Engineer: A lone tryptophan sits among the strands at this binding site. The target is a Streptomyces histidine kinase/HSP90-like ATPase domain-containing protein.

Its sequence: MGVGSERDGDAEGRVLARTSHALHGSAGCIAEARRLAAAFLDAARRTYDVMVSAQVKDLTLLIVSELVTNAYKYAPGPMLMNLCITRHMVEISVWDSDSTLPTTHRADPGRVGQHGLEIVTRIARSFGVQRELVGKRITASLPLNGIPAQRLCP

The starting 89-residue minibinder: SIPEREKEEMMEALEPVLDDDEAYEQHVKLFHAMIEGNQKKIDSLKKELRKAGGGAEGRRIRARIEQIEESRDLWRDILEELKRRRRRR

The two are predicted to dock like this:
């Protein structure tokens, strides 16, 4: 299932900063991804004077962890993490590679119920999976003003 | 086209890499690894295709090879564009 962009034109604002990180898909890549995302948010807050609360930082790192874990488990190999921030939103995108063998039946990339991504769909304002030519791109966004507490509790 | 849009979105995300020597080199290595991994999968599938012969199994393998070839070509295009933009700085 593809979740399309929820933006209607430029309502979410201009991109203030973006970054891209090459990850090697090793056992330490999740911790590295979290550290890089934290540094990106800290730098963006200082540089552009945007409000990045402790909650938003924690939720961004959680999303990063879940997306990179998913890529590590289901598409081991090189992956690319892209981060983007506006005055209103932070967006996390993970591109993985397809390493499945030709005789392996693959799960449909549109199935969110391939577990490990349920929490992302609950806390992210928007969530999308795009089947690329090889592998997939998973994108999630989170408003900088945080999310209501009811979304954090099932 | 879909591949052209994917390339443009990627190049936008890569813009900050152009000014960071370490990030640039790490991304070049990543894209080489993606291209090489895709080529290894293509080579492996071509061996399987020769064993499978014709019929439905062979057609499935051929379609998969074509998908991976398109992805490899997209990563090559991204890598070449990154190098081109790097040289212009």
């Amino acid at each position: 299932m593809g979740v399309g962009s929820e933006r209607d034109g430029d309502a979410e604002g201009r991109v203030l900063a973006r970054t891209s990180h090459a990850l090697h898909g090793s056992a330490g890549c999740i911790a590295e991804a979290r550290r890089l995302a934290a540094a990106f948010l800290d730098a963006a807050r200082r540089t552009y004077d945007v409000m990045v609360s402790a909650q938003v930082k924690d939720l961004t790192l959680l999303i990063v962890s879940e997306l990179v874990t998913n890529a590590y488990k289901y598409a081991p190999g090189p992956m690319l993490m892209n981060l983007c921030i506006t005055r209103h939103m932070v967006e996390i995108s993970v591109w993985d590679s397809d390493s499945t063998l030709p005789t392996t039946h693959r799960a449909d990339p549109g199935r969110v119920g391939q577990h490990g991504l349920e929490i992302v769909t609950r806390i992210a304002r928007s969530f999308g999976v795009q089947r690329e030519l090889v592998g997939k791109r998973i994108t999630a966004s989170l408003p900088l003003n945080g999310i209501p507490a009811q979304r954090l509790c099932p | 086209s879909i591949p052209e849009r994917e390339k443009e979105e990627m190049m936008e995300a890569l813009e900050p890499v152009l000014d960071d020597d370490e990030a640039y080199e790490q991304h070049v290595k990543l894209f080489h690894a993606m291209i090489e991994g895709n080529q290894k999968k293509i080579d492996s599938l071509k061996k399987e295709l020769r064993k499978a012969g014709g019929g439905a199994e062979g057609r499935r393998i051929r379609a998969r090879i074509e998908q991976i070839e398109e992805s490899r070509d997209l990563w090559r295009d991204i890598l070449e564009e990154l190098k081109r933009r790097r040289r212009r700085r």

How do they meet?

Analyst: All structures and outcomes here are computed, not measured, so real binding may differ. In helix 1, binder M10 rests against that tryptophan, target W95, and target L80. In helix 2, binder H27 hydrogen-bonds to target S20, while binder L30 and M34 cover target P78 and M79. Helix 3 lies against target L133. Each variant is compared with the parent sequence, the best design so far.

Engineer: Does E6K with P16D strengthen or weaken the complex?

Analyst: It weakens the predicted complex greatly. Binder E6 originally lies against target E132, and binder P16 against target R18 and T19. Both new charges look complementary, but the variant has no reliable placement to explain the loss.

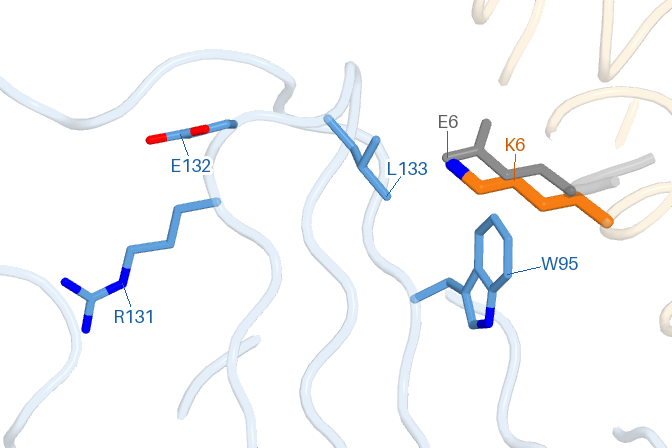
E6K near target W95, E132 and L133, with the old side chain gray, the new one orange and target residues blue. The close-ups each come from a single predicted structure, whose polar contacts are dashed; the text follows the consensus of the predictions, so the two can differ.

Engineer: Were the binder to carry K41Y and S71V, how would it fare?

Analyst: Likely far worse than the parent sequence. There, binder K41 grazes target D98 and S99, and binder S71 meets target L133. Added bulk may fit these loops poorly, though the variant's docking is uncertain.

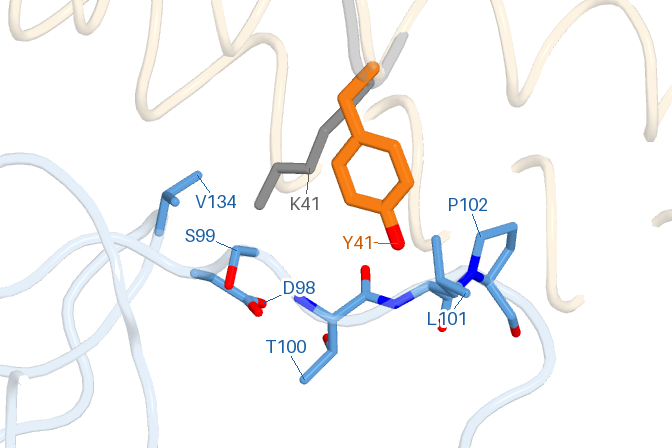
K41Y overlaid on the parent pose, near target D98, S99 and T100.

Engineer: Does the E6Q, K41Y variant lose or gain affinity?

Analyst: It loses much of its predicted affinity and has no dependable pose. Removing the binder's negative charge beside target E132 again brings no rescue, but K41Y could be responsible.

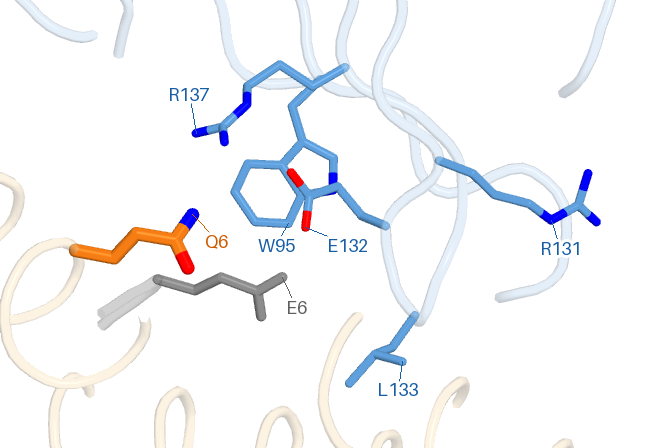
E6Q beside target E132, L133 and R137.

Engineer: Is K41R with I68V going to bind worse?

Analyst: Yes, far worse in the prediction. Both mutations are conservative, and binder I68 has no consistent target contact to lose. The contacts do not explain why the placement becomes uncertain.

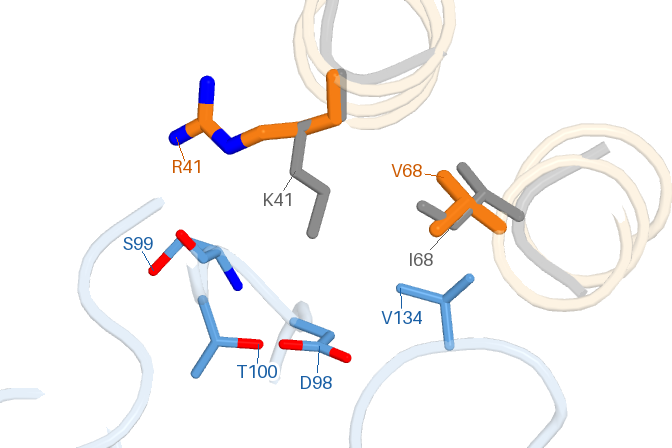
K41R and I68V overlaid on the parent pose, near target D98, S99 and V134.

Engineer: Should I expect L30I with S71P to leave binding intact?

Analyst: Expect a large change for the worse, with no settled pose. Binder L30 nestles among target A22, P78, M79 and L80, where isoleucine's branching may fit badly. Proline could also distort helix 3 beside target L133.

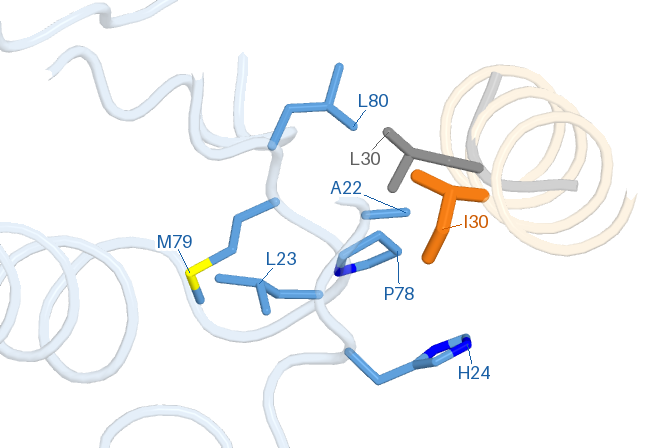
L30I among target A22, P78, M79 and L80.

Engineer: Give me a call on E6Y with L30E: keep, cut, or indifferent?

Analyst: Cut; predicted binding worsens sharply. No pose is trustworthy, but burying glutamate in the leucine's nonpolar patch is plausibly costly. The tyrosine replacing binder E6 beside target E132 may contribute.

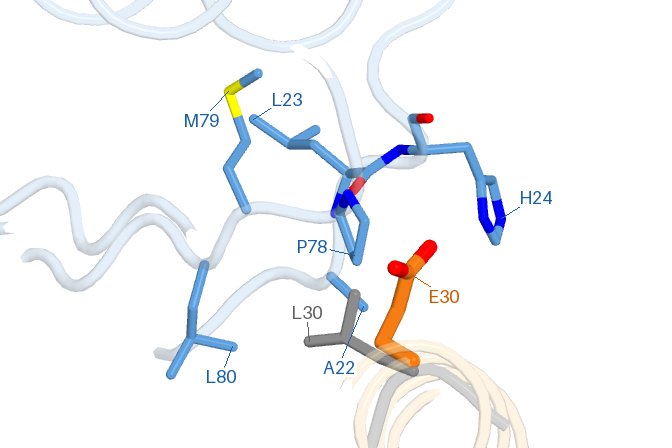
L30E overlaid on the parent pose, near target A22, P78 and L80.

Engineer: Does E9I with M10W strengthen or weaken the complex?

Analyst: It weakens the modelled complex greatly, leaving the docking unresolved. Isoleucine cannot keep binder E9's salt bridge to target R137, and tryptophan may be too bulky for methionine's place against target L80 and W95.

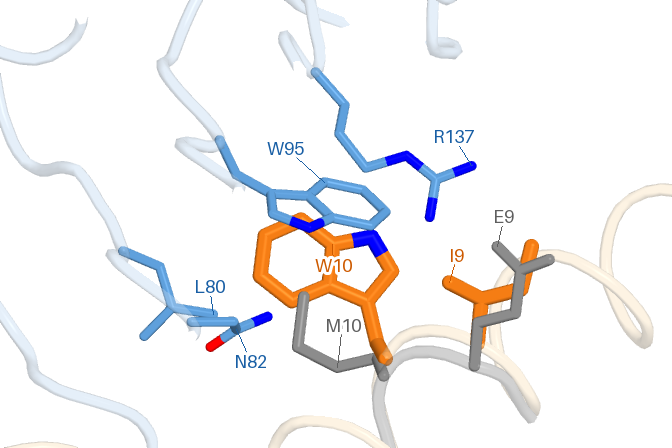
M10W and E9I overlaid on the parent pose, near target L80, W95 and R137.

Engineer: How would E9I fare with M10R instead?

Analyst: Likely worse than the parent sequence, again without a reliable pose, though the drop is smaller than with tryptophan. Arginine's flexible chain may mimic methionine better, despite bringing charge to target L80 and W95.

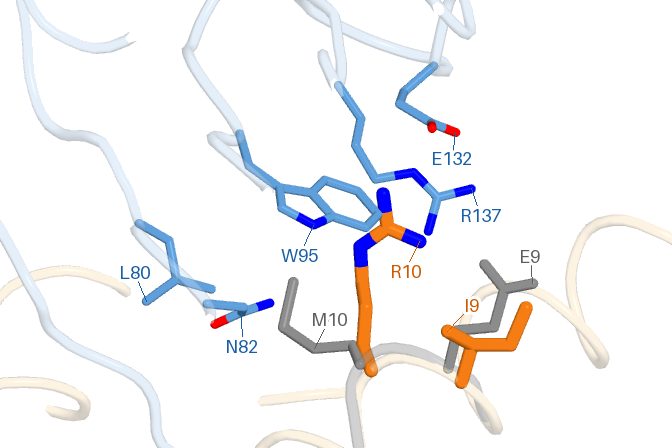
M10R and E9I overlaid on the parent pose, near target L80, W95 and R137.

Engineer: Does Q26L with E48Y lose or gain affinity?

Analyst: It loses predicted affinity heavily and cannot be placed with confidence. Binder Q26 only brushes target A22, and binder E48 has no lasting target contact, so the contacts offer little explanation.

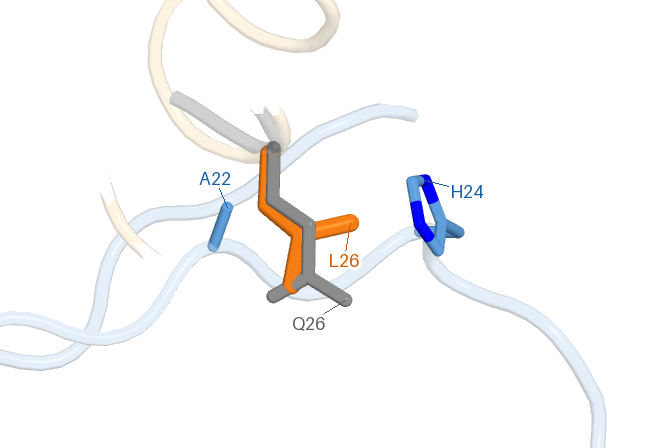
Q26L overlaid on the parent pose, near target A22 and H24.

Engineer: Is E9Q with Q26E going to bind worse?

Analyst: No, it is predicted to bind better, and becomes the parent sequence. Binder E26 trades a glancing contact with target A22 for a hydrogen bond to target H24, while binder Q9 gives up the salt bridge to target R137. Elsewhere, binder P3 meets target L133, and binder E12 swaps its backbone hydrogen bond with target R18 for a salt bridge. These gains may outweigh the losses.

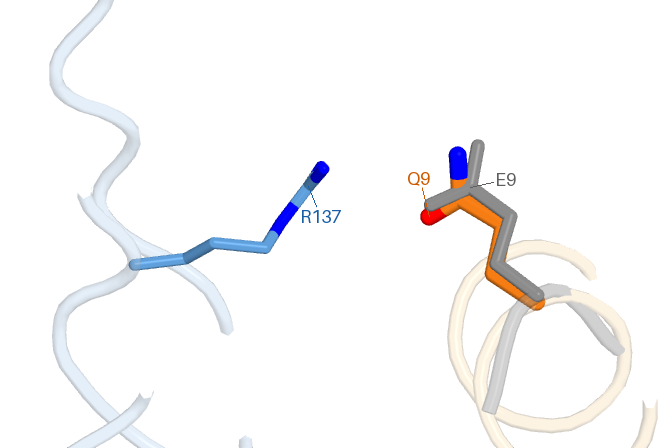
E9Q beside target R137.

Engineer: Should I expect K29S with W75V to change binding?

Analyst: Expect it to stay about the same, so neither is carried forward. Binder position 29 skims target H24 either way. Valine still contacts target V134 but loses tryptophan's hydrogen bond to that backbone. New packing of binder F31 against target L80 may compensate.

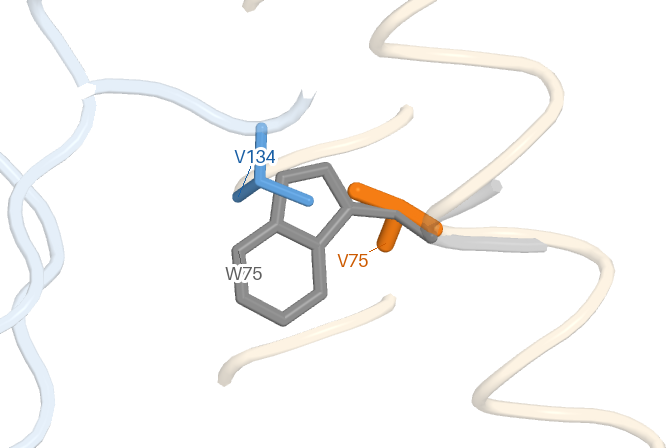
W75V beside target V134.

Engineer: What is the call on Q9E with A13M?

Analyst: Keep; predicted binding improves, making this the parent sequence. Where alanine hardly reaches, binder M13 lies against target R18, N82 and W95, with a backbone hydrogen bond to N82. The restored binder E9 sits near like-charged target E132, and binder E6 loses a hydrogen bond to target V134's backbone. Fuller packing plausibly helps, though neither mutation is tested alone.

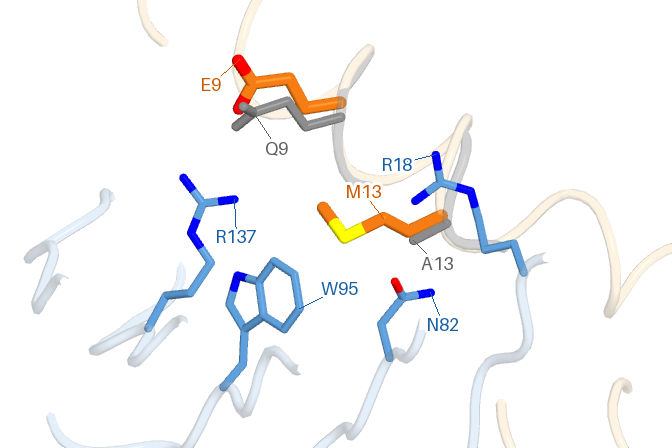
A13M and Q9E with target R18, N82, W95 and R137.

Engineer: Does V17N with R64A strengthen or weaken the complex?

Analyst: It weakens the predicted complex greatly. Binder position 17 stays marginal beside target S20, but alanine loses binder R64's hydrogen bond to target S99's backbone and its contact with target T100. Binder M13's bond to target N82 and binder H27's contact with target A22 also go, suggesting a wider shift.

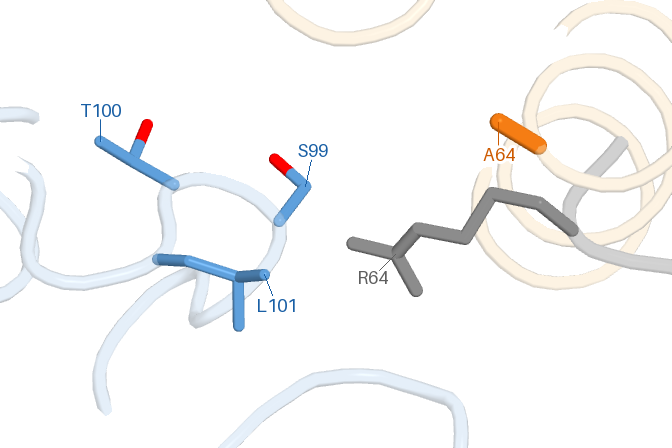
R64A near target S99, T100 and L101.

Engineer: Were the binder to carry E9I and K41N, how would it fare?

Analyst: Likely far worse, with no clear docking. In the parent sequence, binder K41 now hydrogen-bonds to target S97's backbone, which asparagine may be too short to reach. Isoleucine removes a like charge near target E132 but may suit those polar surroundings poorly.

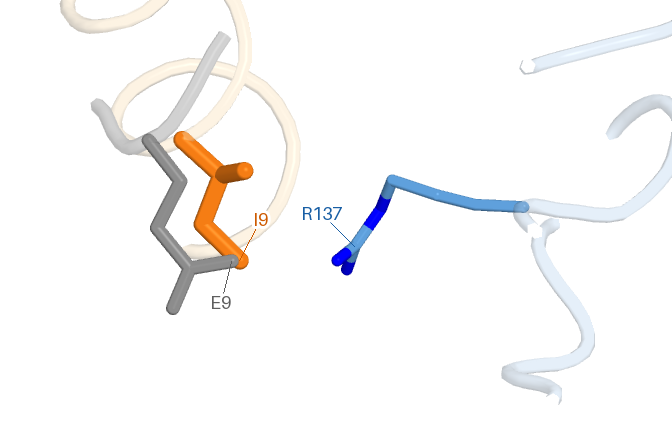
E9I beside target R137.

Engineer: Does K41F with I68L lose or gain affinity?

Analyst: It loses a great deal of predicted affinity. Binder F41 meets target T100 and L101 but cannot bond to target S97, and binder position 68 leaves target S99. Binder L30 loses target H24, and binder W75 loses its hydrogen bond to target V134, although binder E6 gains one. The new contacts apparently cannot replace the old.

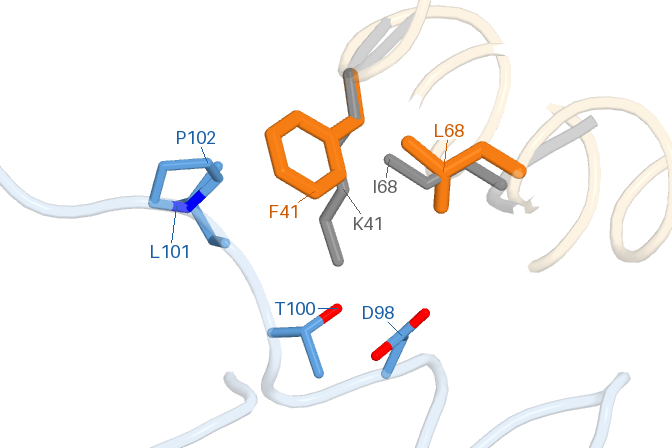
K41F and I68L near target T100 and L101, with the parent binder overlaid on the variant's pose.

Engineer: Is S71A with L74G going to bind worse?

Analyst: No, better by prediction, and both join the parent sequence. Binder position 71 exchanges a hydrogen bond to target L133's backbone for packing against target V134, while glycine gives up most of leucine's contact with both. Binder I78 now reaches target V134, binder L14 meets target L80, and binder E12 regains its backbone bond to target R18, though binder H27 loses target A22. Smaller side chains may let the helices settle closer.

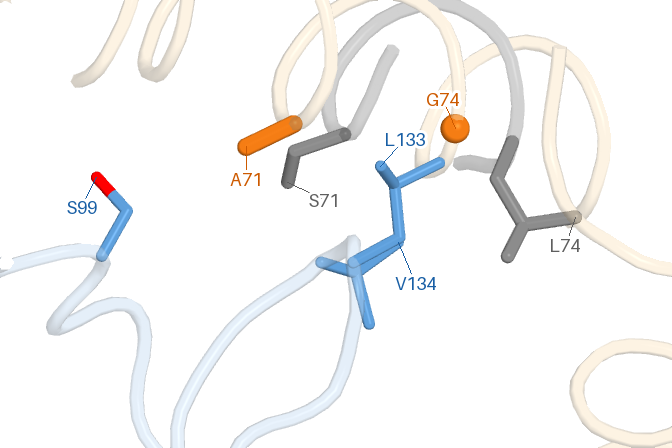
S71A and L74G near target S99, L133 and V134.

Engineer: Should I expect H27V with I78V to leave binding intact?

Analyst: Expect a large change for the worse. Binder V27 loses histidine's hydrogen bond to target S20 and its packing against S20 and H21, while binder V78 falls short of target V134. Binder M10 loses target L80 and binder A71 loses target V134. New contacts from binder I2 and M13 seem insufficient.

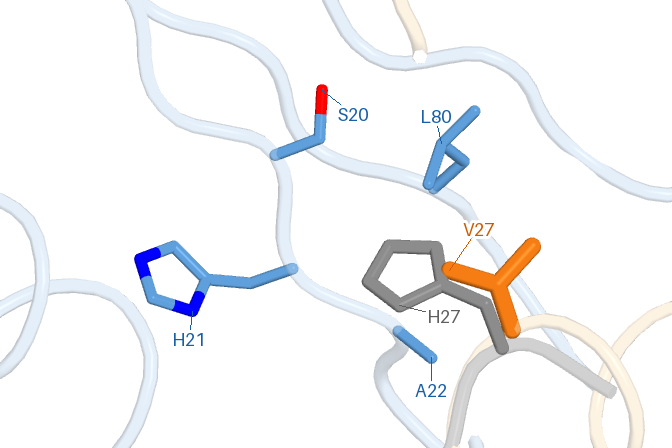
H27V near target S20, H21, A22 and L80.

Engineer: Keep, cut, or indifferent on Q67E with E70N?

Analyst: Indifferent; predicted binding is flat, so the parent sequence stays. Binder N70 preserves the contact with target L133. Binder positions 67 and 64 both lose hydrogen bonds to target S99's backbone, and 67 loosens against target L101. The contacts do not explain why this costs so little.

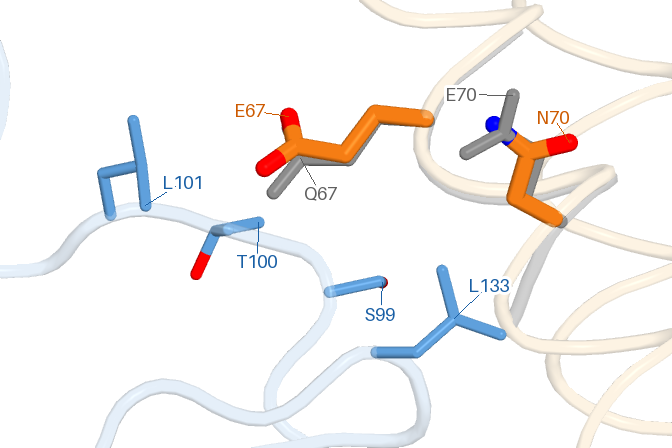
Q67E and E70N near target S99, L101 and L133.

Engineer: Which design is best overall?

Analyst: The one carrying A13M, Q26E, S71A and L74G, with E9 restored. It is predicted to bind far better than the start, with a confidently modelled interface.

Its sequence: SIPEREKEEMMEMLEPVLDDDEAYEEHVKLFHAMIEGNQKKIDSLKKELRKAGGGAEGRRIRARIEQIEEARDGWRDILEELKRRRRRR

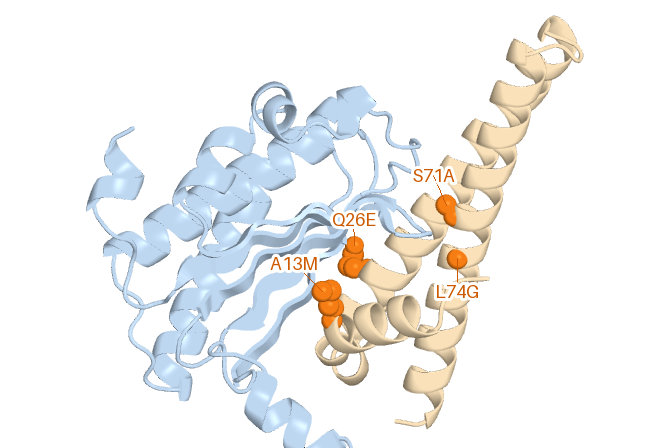
The final complex, with the target pale blue, the binder pale orange and side chains that differ from the start as orange spheres.

Engineer: What does this target want from a binder?

Analyst: Mutations come in pairs here, so individual preferences are inferences. The predictions favor a nonpolar center: methionines at binder 10 and 13 against target W95, and binder L14, L30 and M34 over target P78 to L80. Around it, they favor hydrogen bonding, with histidine at binder 27 for target S20, lysine at 41 and arginine at 64 for the target's S97 to T100 loop, and possibly glutamate at 26.

Facing target L133 and V134, they favor small residues at binder 71 and 74, with isoleucine's reach at 78. Binder position 9 accepts glutamate or glutamine, and 29, 67, 70 and 75 tolerate the changes tried. The predictions argue against replacing binder E6, H27, L30 or K41, and against isoleucine at 9, tryptophan or arginine at 10, and valine or proline at 71.